# Refining a nanobody against a bacterial TNase-like protein

## The starting design

The starting design is a nanobody that sits against the helices and an adjoining loop of a bacterial TNase-like domain-containing protein. Nothing here is measured at the bench: structures and effects on binding are all model predictions.

Target sequence: MIVEQVRVNYTPDGDTLKVWRTTGNGVEEARIRLAFIDAPELSNPDCYAYAVSARAYLRRLLALNETVEARIHGVDAYGRLIAEVISLRSYAHCGLRLVEGGYAALWQCPQSRGEYYAAQDIAQRKRRGIWKTDGPWQAPWRYR

Starting nanobody: EVQLVESGGGLVQAGGSLRLSCVASGITLRGRVLAWYRQPPGNERDWVATIDGDSTYYADSVKGRFTVSRDNAKNTLYLQMNSLEPEDTATYYCWDLIYSIWGQGTLVTVSS

Structure prediction before any mutation:
């Protein structure tokens, strides 16, 4: 796991960021896919309202041009950084906040990361967001 | 200014007990999702426990030995640690899940 500071450029959906990353070659754009979670897809009409809500919530957690801490676990087949993101302004843990609020489900989360499972249980017990009614928004990976 | 200040750490023998405290200022702990994390020497911070109202959650490694609680009147989060093992040696931090404030931590050393 590598820890870097990056600057928020754009949040296109509820589990993706575009960021400015400083490398040996200067500043370049990178995409971050939030680790261990999966938000409903904007492209799925059945999930659209949930997807918009997840994006809006992530946008409230992160200000444009804000510096964040990225805890990078790897790179996926599409070249995205698989990372956890923590605001250095508010100290919000974006992935945990999305899950606890019912904006995203866990996906490929290691069992050793019990805080994510605790956050999802809280959201489910309180029937938040995607847990209020049953539907495909609870398991976005199955419908893409 | 929001601050979380941990205390109660120290040296204890294996099998012993300690109670950690985390006093908050600048925020009210009532209604918040709060957690304890620990950082063993030379390792990353690991999640220990979470509390949300009356609901509590524990890492597998501490279940049955540790108890998280809060006293809203004192604005304080607690971690009762029993049956301590050398593997519990770490700096312990309290943390607000929603607003992600870390304190300075309190060192717990468990000797065999």
């Amino acid at each position: 796991m590598i820890v870097e500071q990056v600057r928020v450029n754009y949040t296109p959906d509820g589990d993706t960021l575009k960021v400015w990353r400083t490398t040996g070659n200067g500043v370049e754009e990178a995409r971050i896919r939030l680790a261990f979670i999966d938000a409903p897809e904007l492209s799925n009409p059945d999930c659209y309202a949930y997807a918009v809500s997840a994006r809006a919530y992530l946008r409230r957690l992160l200000a444009l041009n804000e510096t964040v801490e990225a805890r990078i676990h790897g790179v996926d087949a599409y070249g995205r950084l698989i990372a956890e993101v923590i605001s250095l302004r508010s100290y919000a843990h974006c992935g945990l906040r999305l899950v606890e609020g019912g904006y995203a489900a866990l996906w490929q989360c290691p069992q050793s990361r019990g805080e994510y499972y605790a956050a999802q249980d809280i959201a489910q017990r309180k029937r938040r967001g995607i847990w209020k009614t049953d539907g495909p928004w609870q398991a976005p990976w199955r419908y893409r | 200014e929001v601050q979380l200040v941990e205390s109660g750490g120290g040296l204890v023998q294996a099998g012993g007990s300690l109670r950690l405290s985390c006093v908050a200022s600048g925020i009210t702990l009532r209604g918040r999702v709060l957690a304890w994390y620990r950082q063993p020497p030379g390792n990353e911070r690991d999640w220990v426990a979470t509390i949300d109202g009356d609901s509590t959650y524990y890492a597998d490694s501490v279940k049955g030995r540790f108890t998280v609680s809060r006293d809203n009147a004192k604005n304080t989060l607690y971690l009762q640690m029993n049956s301590l093992e050398p593997e519990d040696t770490a700096t312990y931090y309290c943390w607000d899940l929603i607003y992600s404030i870390w304190g300075q931590g309190t060192l717990v050393t468990v000797s065999s």

Residues are numbered sequentially along each chain, not by an antibody scheme. Target residues are always labelled as such; all others are the binder's.

CDR2 lies along a target helix. D52 touches target I122 and forms salt bridges with target R125 and K126, while S55 hydrogen-bonds to target R125. Y57 covers target A118, D121 and I122, with hydrogen bonds to target D121 and R125. V33 in CDR1 also meets target I122.

CDR3 takes the neighbouring patch. W95, L97 and I98 between them touch target H93, L96, R97 and E100, and S100 and I101 rest on target Y91. From the framework, W47 lies against target G114 and E115, and E44 reaches target M1.

Each round makes one or more swaps in the incumbent, the best design so far.

## Round 1: D52Y, Y57V and I98E

These swaps replace the salt-bridging D52, the Y57 ring on the target helix, and I98, which touches target R97 and shares a backbone hydrogen bond with it. Predicted affinity falls, and the starting design remains the incumbent. The variant cannot be placed reliably on the target, so there are no new contacts to interpret, and no single swap can be blamed.

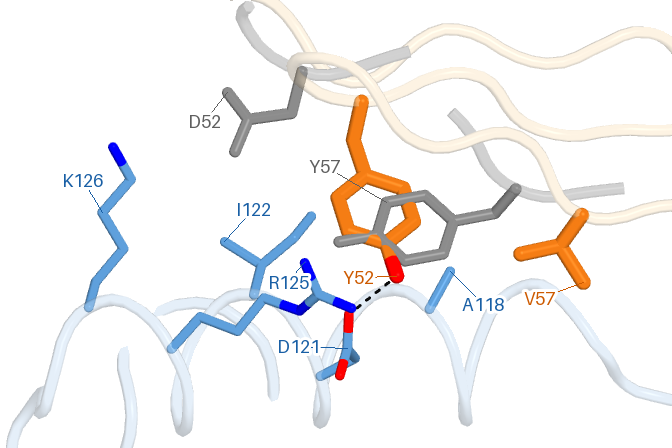
D52Y and Y57V near target A118, D121, I122, R125 and K126, with old side chains gray, new ones orange and target residues blue. Here and below, any dashes link polar atoms that lie close in one sampled model; only those that persist from model to model count as bonds in the text.

## Round 2: D52Y

Now only D52 changes, giving up the charge that pairs with target R125 and K126. The swap is predicted to strengthen binding and is kept. Y52 lies against target I122 and K126 and hydrogen-bonds to target R128. Elsewhere, V33 gains contact with target E100, and L97 with target R97. Covering nonpolar surface, including the lysine's carbon chain, is probably worth more here than salt bridges that compete with water.

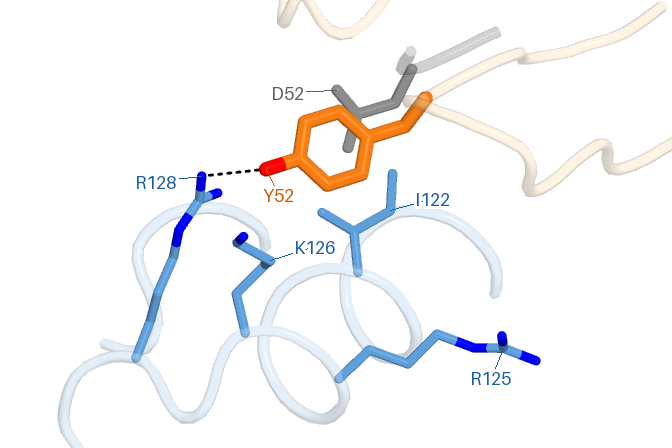
D52Y with target I122, R125, K126 and R128.

## Round 3: G53E

G53, next along CDR2, has no lasting contact with the target. With glutamate there, predicted affinity rises, and E53 joins the incumbent. It forms a salt bridge with target K126, plausibly supplying the acidic partner that this lysine loses with D52Y.

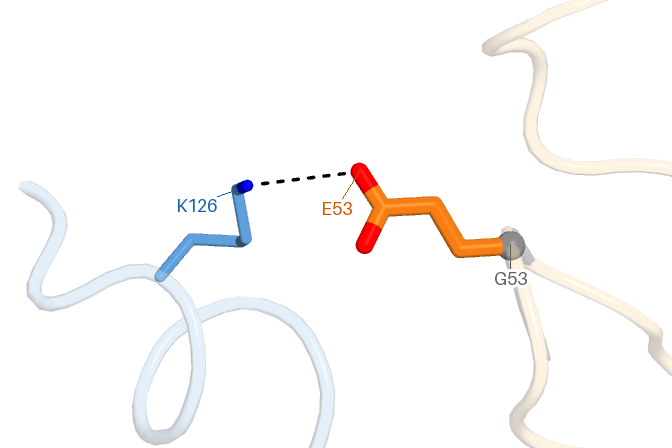
G53E beside target K126.

## Round 4: S55L, L97F and S100L

In the incumbent, S55 only grazes target R125, L97 lies against target R97 and E100, and S100 touches target Y91. Making all three larger and hydrophobic is predicted to weaken binding, so the set is dropped. L55 rests on target R125, F97 on target L96 and E100, and L100 on target Y91, A92 and H93. These contacts do not explain the loss, but they show that touching more of the target need not help.

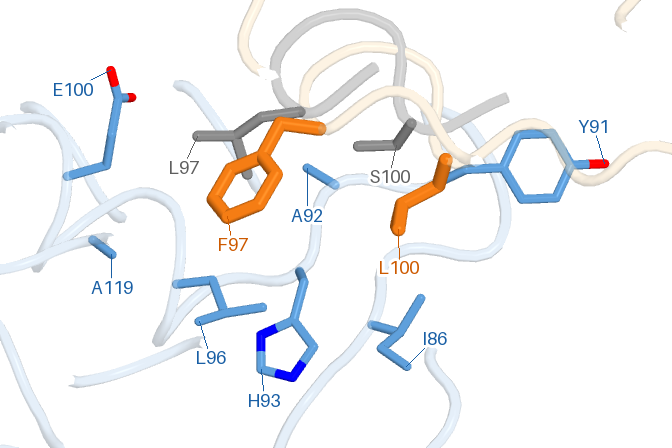
L97F and S100L among target I86, Y91, A92, H93, L96, E100 and A119.

## Round 5: S55E

S55, at the fringe of target R125, becomes glutamate. Predicted affinity falls, and serine stays. E55 does lie against the arginine and form a salt bridge with it. Perhaps the pairing fails to repay the cost of stripping water from the carboxylate, or of placing another negative charge near E53.

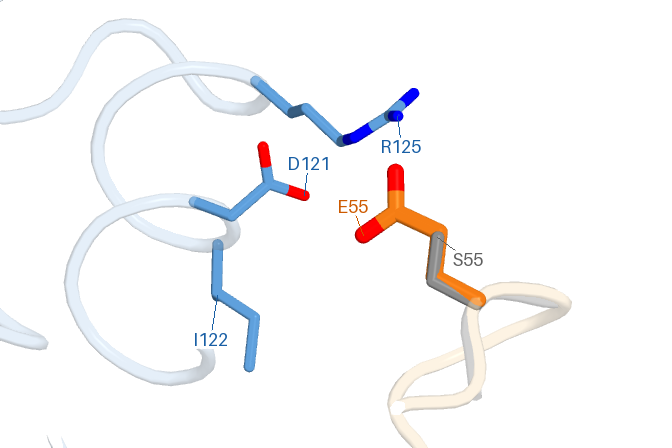
S55E with target D121, I122 and R125.

## Round 6: L97Q

Glutamine replaces the leucine lying against target R97 and E100. The swap is predicted to weaken binding greatly and is discarded. Q97 makes a backbone hydrogen bond with target R97 and a hydrogen bond to target E100, but the packing is gone. This site seems to reward a nonpolar fit even though its target neighbours are charged.

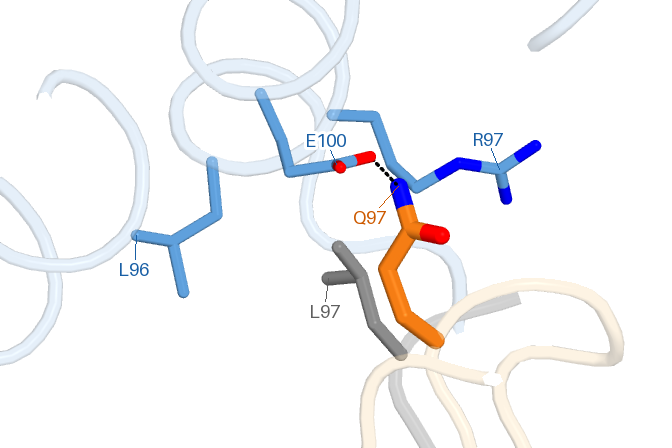
L97Q with target L96, R97 and E100.

## Round 7: S55Y and S100N

Two serines change: S55, which skims target R125, and S100, which touches target Y91. Predicted affinity rises sharply, and both swaps enter the incumbent. Y55 lies on target R125, N100 touches target Y91 and hydrogen-bonds to its backbone, and W95 picks up contact with target L96. Aromatic rings suit arginine's flat, charged end, and asparagine reaches farther than serine. Either could contribute, and this round cannot divide the credit.

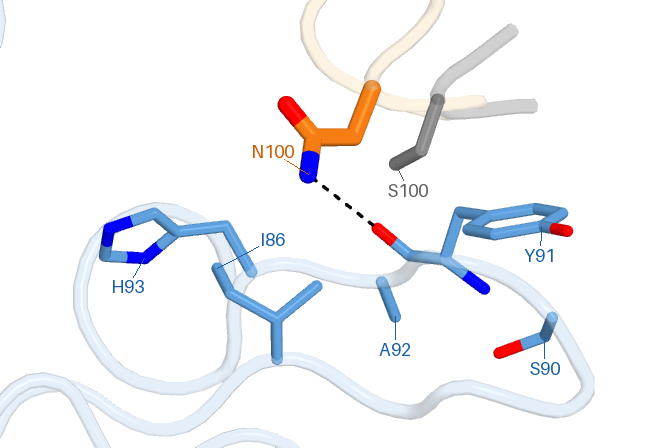
S100N with target I86, S90, Y91, A92 and H93.

## Round 8: V33I

V33 touches target E100 and I122, and isoleucine adds just one carbon. Predicted affinity falls steeply, so the incumbent keeps valine. I33 meets the same two residues, and the contacts leave the drop unexplained.

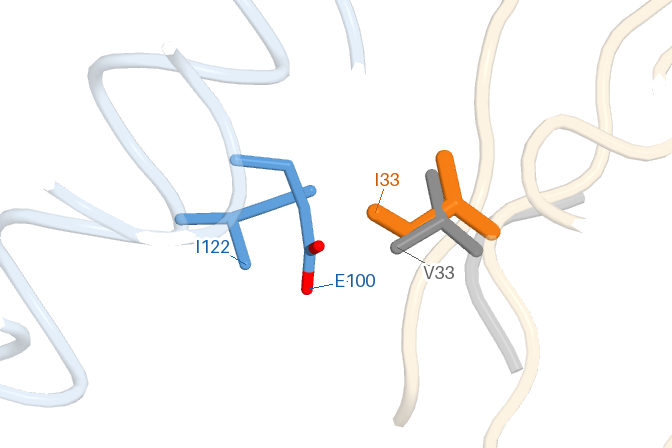
V33I with target E100 and I122.

## Round 9: L97I

L97, against target R97 and E100, gives way to its isomer. This is predicted to weaken binding substantially, and leucine is retained. I97 touches target L96 instead of the previous partners. Since size and hydrophobicity hardly change, shape is the likely cause: isoleucine branches closer to the backbone.

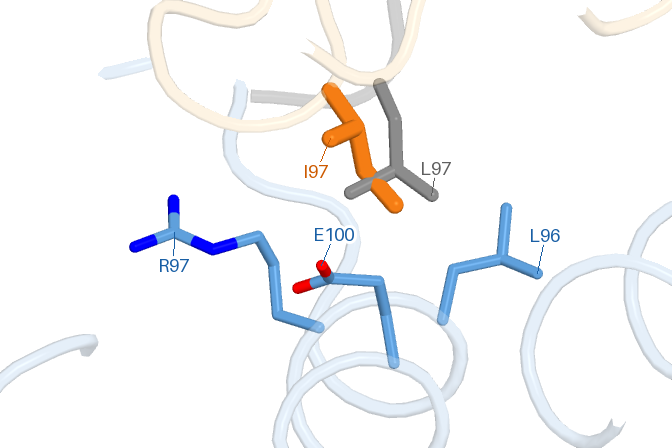
L97I with target L96, R97 and E100.

## Round 10: E53Q

E53, the salt-bridge partner of target K126, becomes a neutral amide of similar shape. Predicted affinity falls, leaving the incumbent unchanged. Q53 scarcely reaches the lysine. Together with round 3, this suggests that the charge is what makes glutamate useful here.

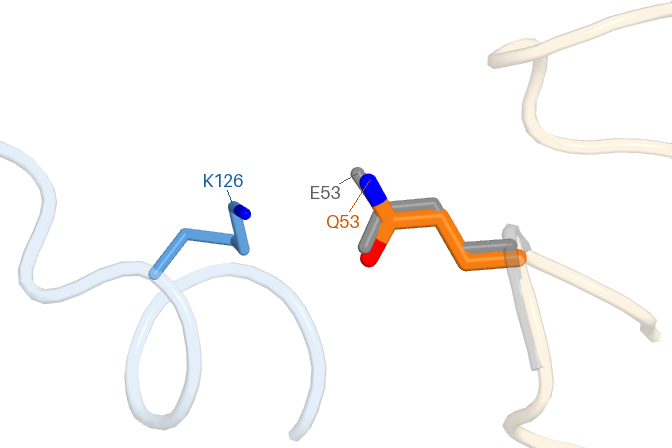
E53Q beside target K126.

## Round 11: Y52D

Y52, which covers target I122 and K126 and bonds to target R128, reverts to aspartate. A large fall in predicted affinity follows, and tyrosine stays. D52 touches target I122 and recovers its salt bridges with target R125 and K126. However, E53 loses its own bridge, V33 leaves target E100, and N100 loses its hydrogen bond to target Y91. The two acids may compete for the lysine, and the ring probably helps seat the whole binder.

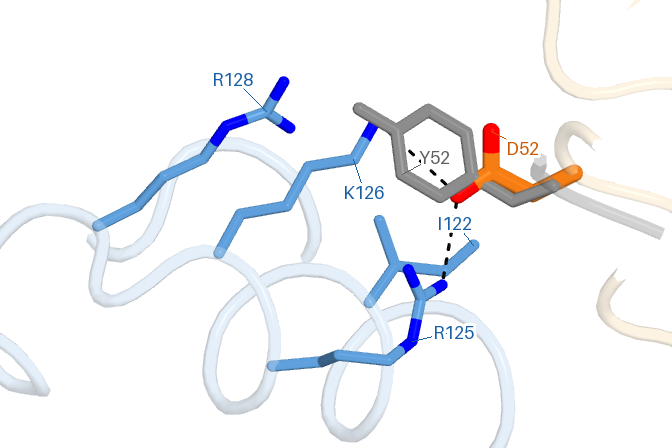
Y52D with target I122, R125, K126 and R128.

## Round 12: Y55N

Asparagine takes the place of the ring on target R125. Binding is predicted to weaken markedly, so Y55 is kept. N55 makes only glancing contact with the arginine, much as serine does. With N100 still present, this isolates the value of the tyrosine, which probably comes from its broad aromatic face.

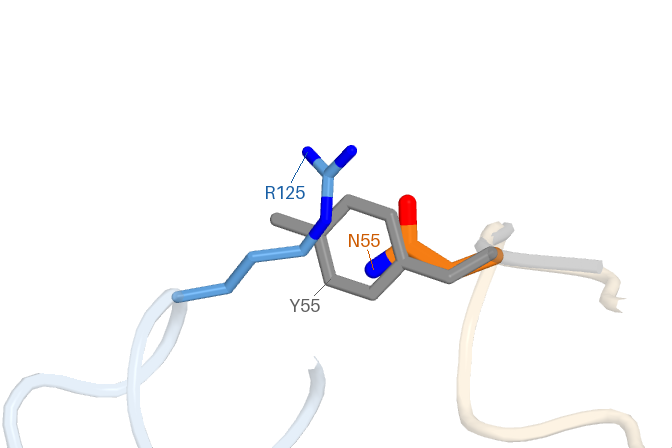
Y55N beside target R125.

## Round 13: Y57R and L97Y

Y57 covers target A118, D121 and I122 and hydrogen-bonds to that aspartate, while L97 touches target R97 and E100. With both replaced, predicted affinity falls far below the incumbent's, and neither swap is kept.

R57 forms a salt bridge with target D121 and touches target Y117 and A118, while Y97 only brushes target R97, E100 and E115. Y55 gains contacts with target A118 and D121, but Y52 and N100 lose their hydrogen bonds and V33 leaves target E100. Such scattered changes suggest a shift in the binder's seating, which either swap might cause.

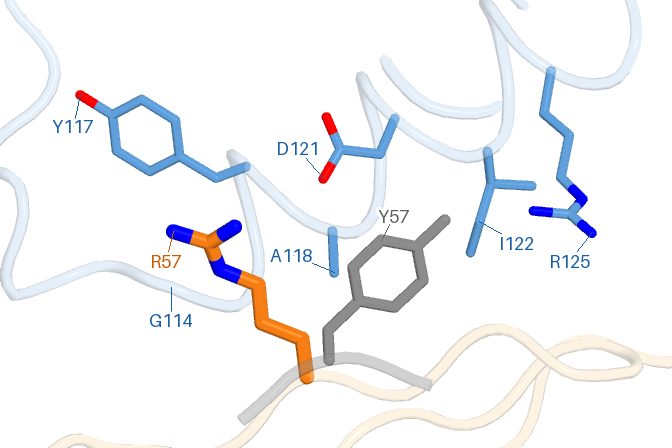
Y57R among target G114, Y117, A118, D121, I122 and R125.

## Round 14: R30S, V33I and I98R

R30 has no persistent target partner, V33 touches target E100 and I122, and I98 holds target R97 through packing and a backbone hydrogen bond. Together the swaps are predicted to strengthen binding, and all three are carried forward.

S30 also lacks a steady contact, and I33 keeps valine's partners. R98 preserves both interactions with target R97, despite their like charges, and adds a salt bridge to target E100. L97 gains contact with target L96. The new bridge is a plausible contributor, but I98R is not tested alone. Since V33I by itself is strongly unfavorable, its companions must either alter or outweigh its effect.

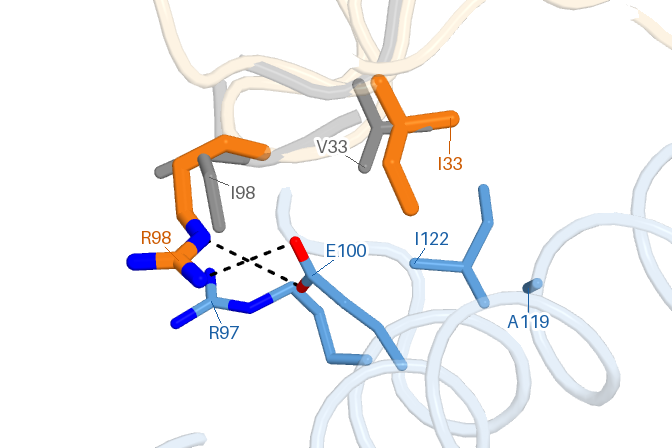
I98R and V33I with target R97, E100, A119 and I122.

## Round 15: Y57T

Threonine replaces the ring spanning target A118, D121 and I122. Predicted affinity falls sharply, and the incumbent stands. T57 reaches only target A118 and makes no hydrogen bond to target D121. Y55 takes up contacts with target D121 and I122, including a hydrogen bond, but apparently one ring cannot do the work of two.

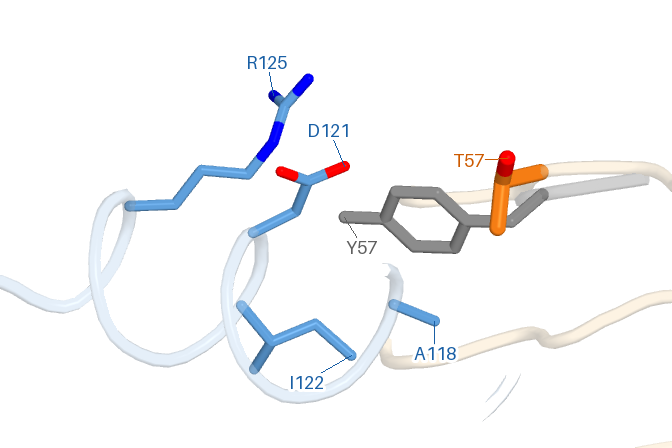
Y57T with target A118, D121, I122 and R125.

## Round 16: I33T and Y52W

I33 touches target E100 and I122, while Y52 lies on target I122 and K126 and bonds to target R128. The pair of swaps is predicted to weaken binding greatly and is rejected.

T33 hydrogen-bonds to target E100 and still touches target I122. W52 covers target I122, R125 and K126 without the bond to target R128. Y55 gains a hydrogen bond to target R125, but E53 loses its salt bridge, and packing is lost between Y37 and target E115 and between R98 and target R97. The bulkier ring, the more polar threonine or both may be responsible.

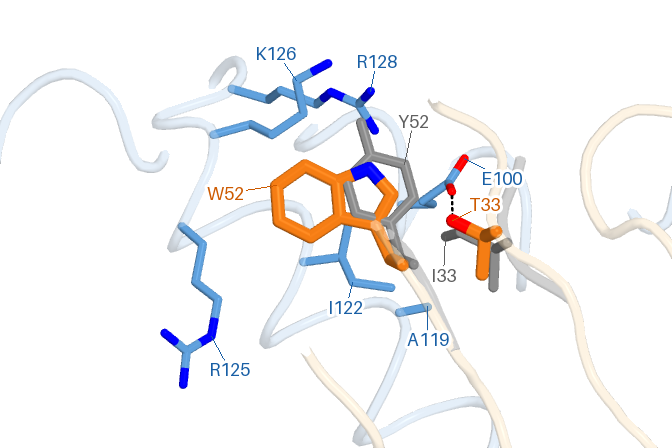
Y52W and I33T among target E100, A119, I122, R125, K126 and R128.

## The final design

The best design is the one from round 14, carrying R30S, V33I, D52Y, G53E, S55Y, I98R and S100N. Its predicted affinity is far above that of the start, and its interface is modelled with confidence.

Final nanobody: EVQLVESGGGLVQAGGSLRLSCVASGITLSGRILAWYRQPPGNERDWVATIYEDYTYYADSVKGRFTVSRDNAKNTLYLQMNSLEPEDTATYYCWDLRYNIWGQGTLVTVSS

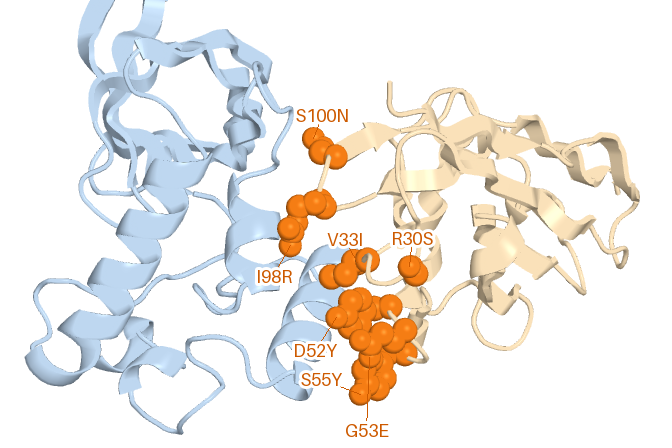
The whole final complex, with the target pale blue, the binder pale orange and side chains that differ from the start as orange spheres.

## What this target wants from a binder

The predictions favor tyrosines at binder positions 52, 55 and 57, spread over the target helix from A118 to K126. Y52 and Y57 combine packing with hydrogen bonds to target R128 and D121 respectively, and Y55 covers target R125. Exchanging any of them for a small polar residue carries a large predicted cost. Beside them, position 53 prefers an acid that pairs with target K126.

In CDR3, the predictions favor leucine at 97, against target L96 and E100. Arginine at 98 pairs with target E100, and asparagine at 100 bonds to the backbone of target Y91, though each is supported only in combination with other swaps. Position 33 holds a branched nonpolar side chain against target I122, with isoleucine accepted only alongside R30S and I98R.

The predictions argue against glutamine or isoleucine at 97, and against acids at 52 or 55, even though both acids form salt bridges. On this heavily charged surface, they favor well-fitted rings and nonpolar side chains, with charge pairs added alongside that packing.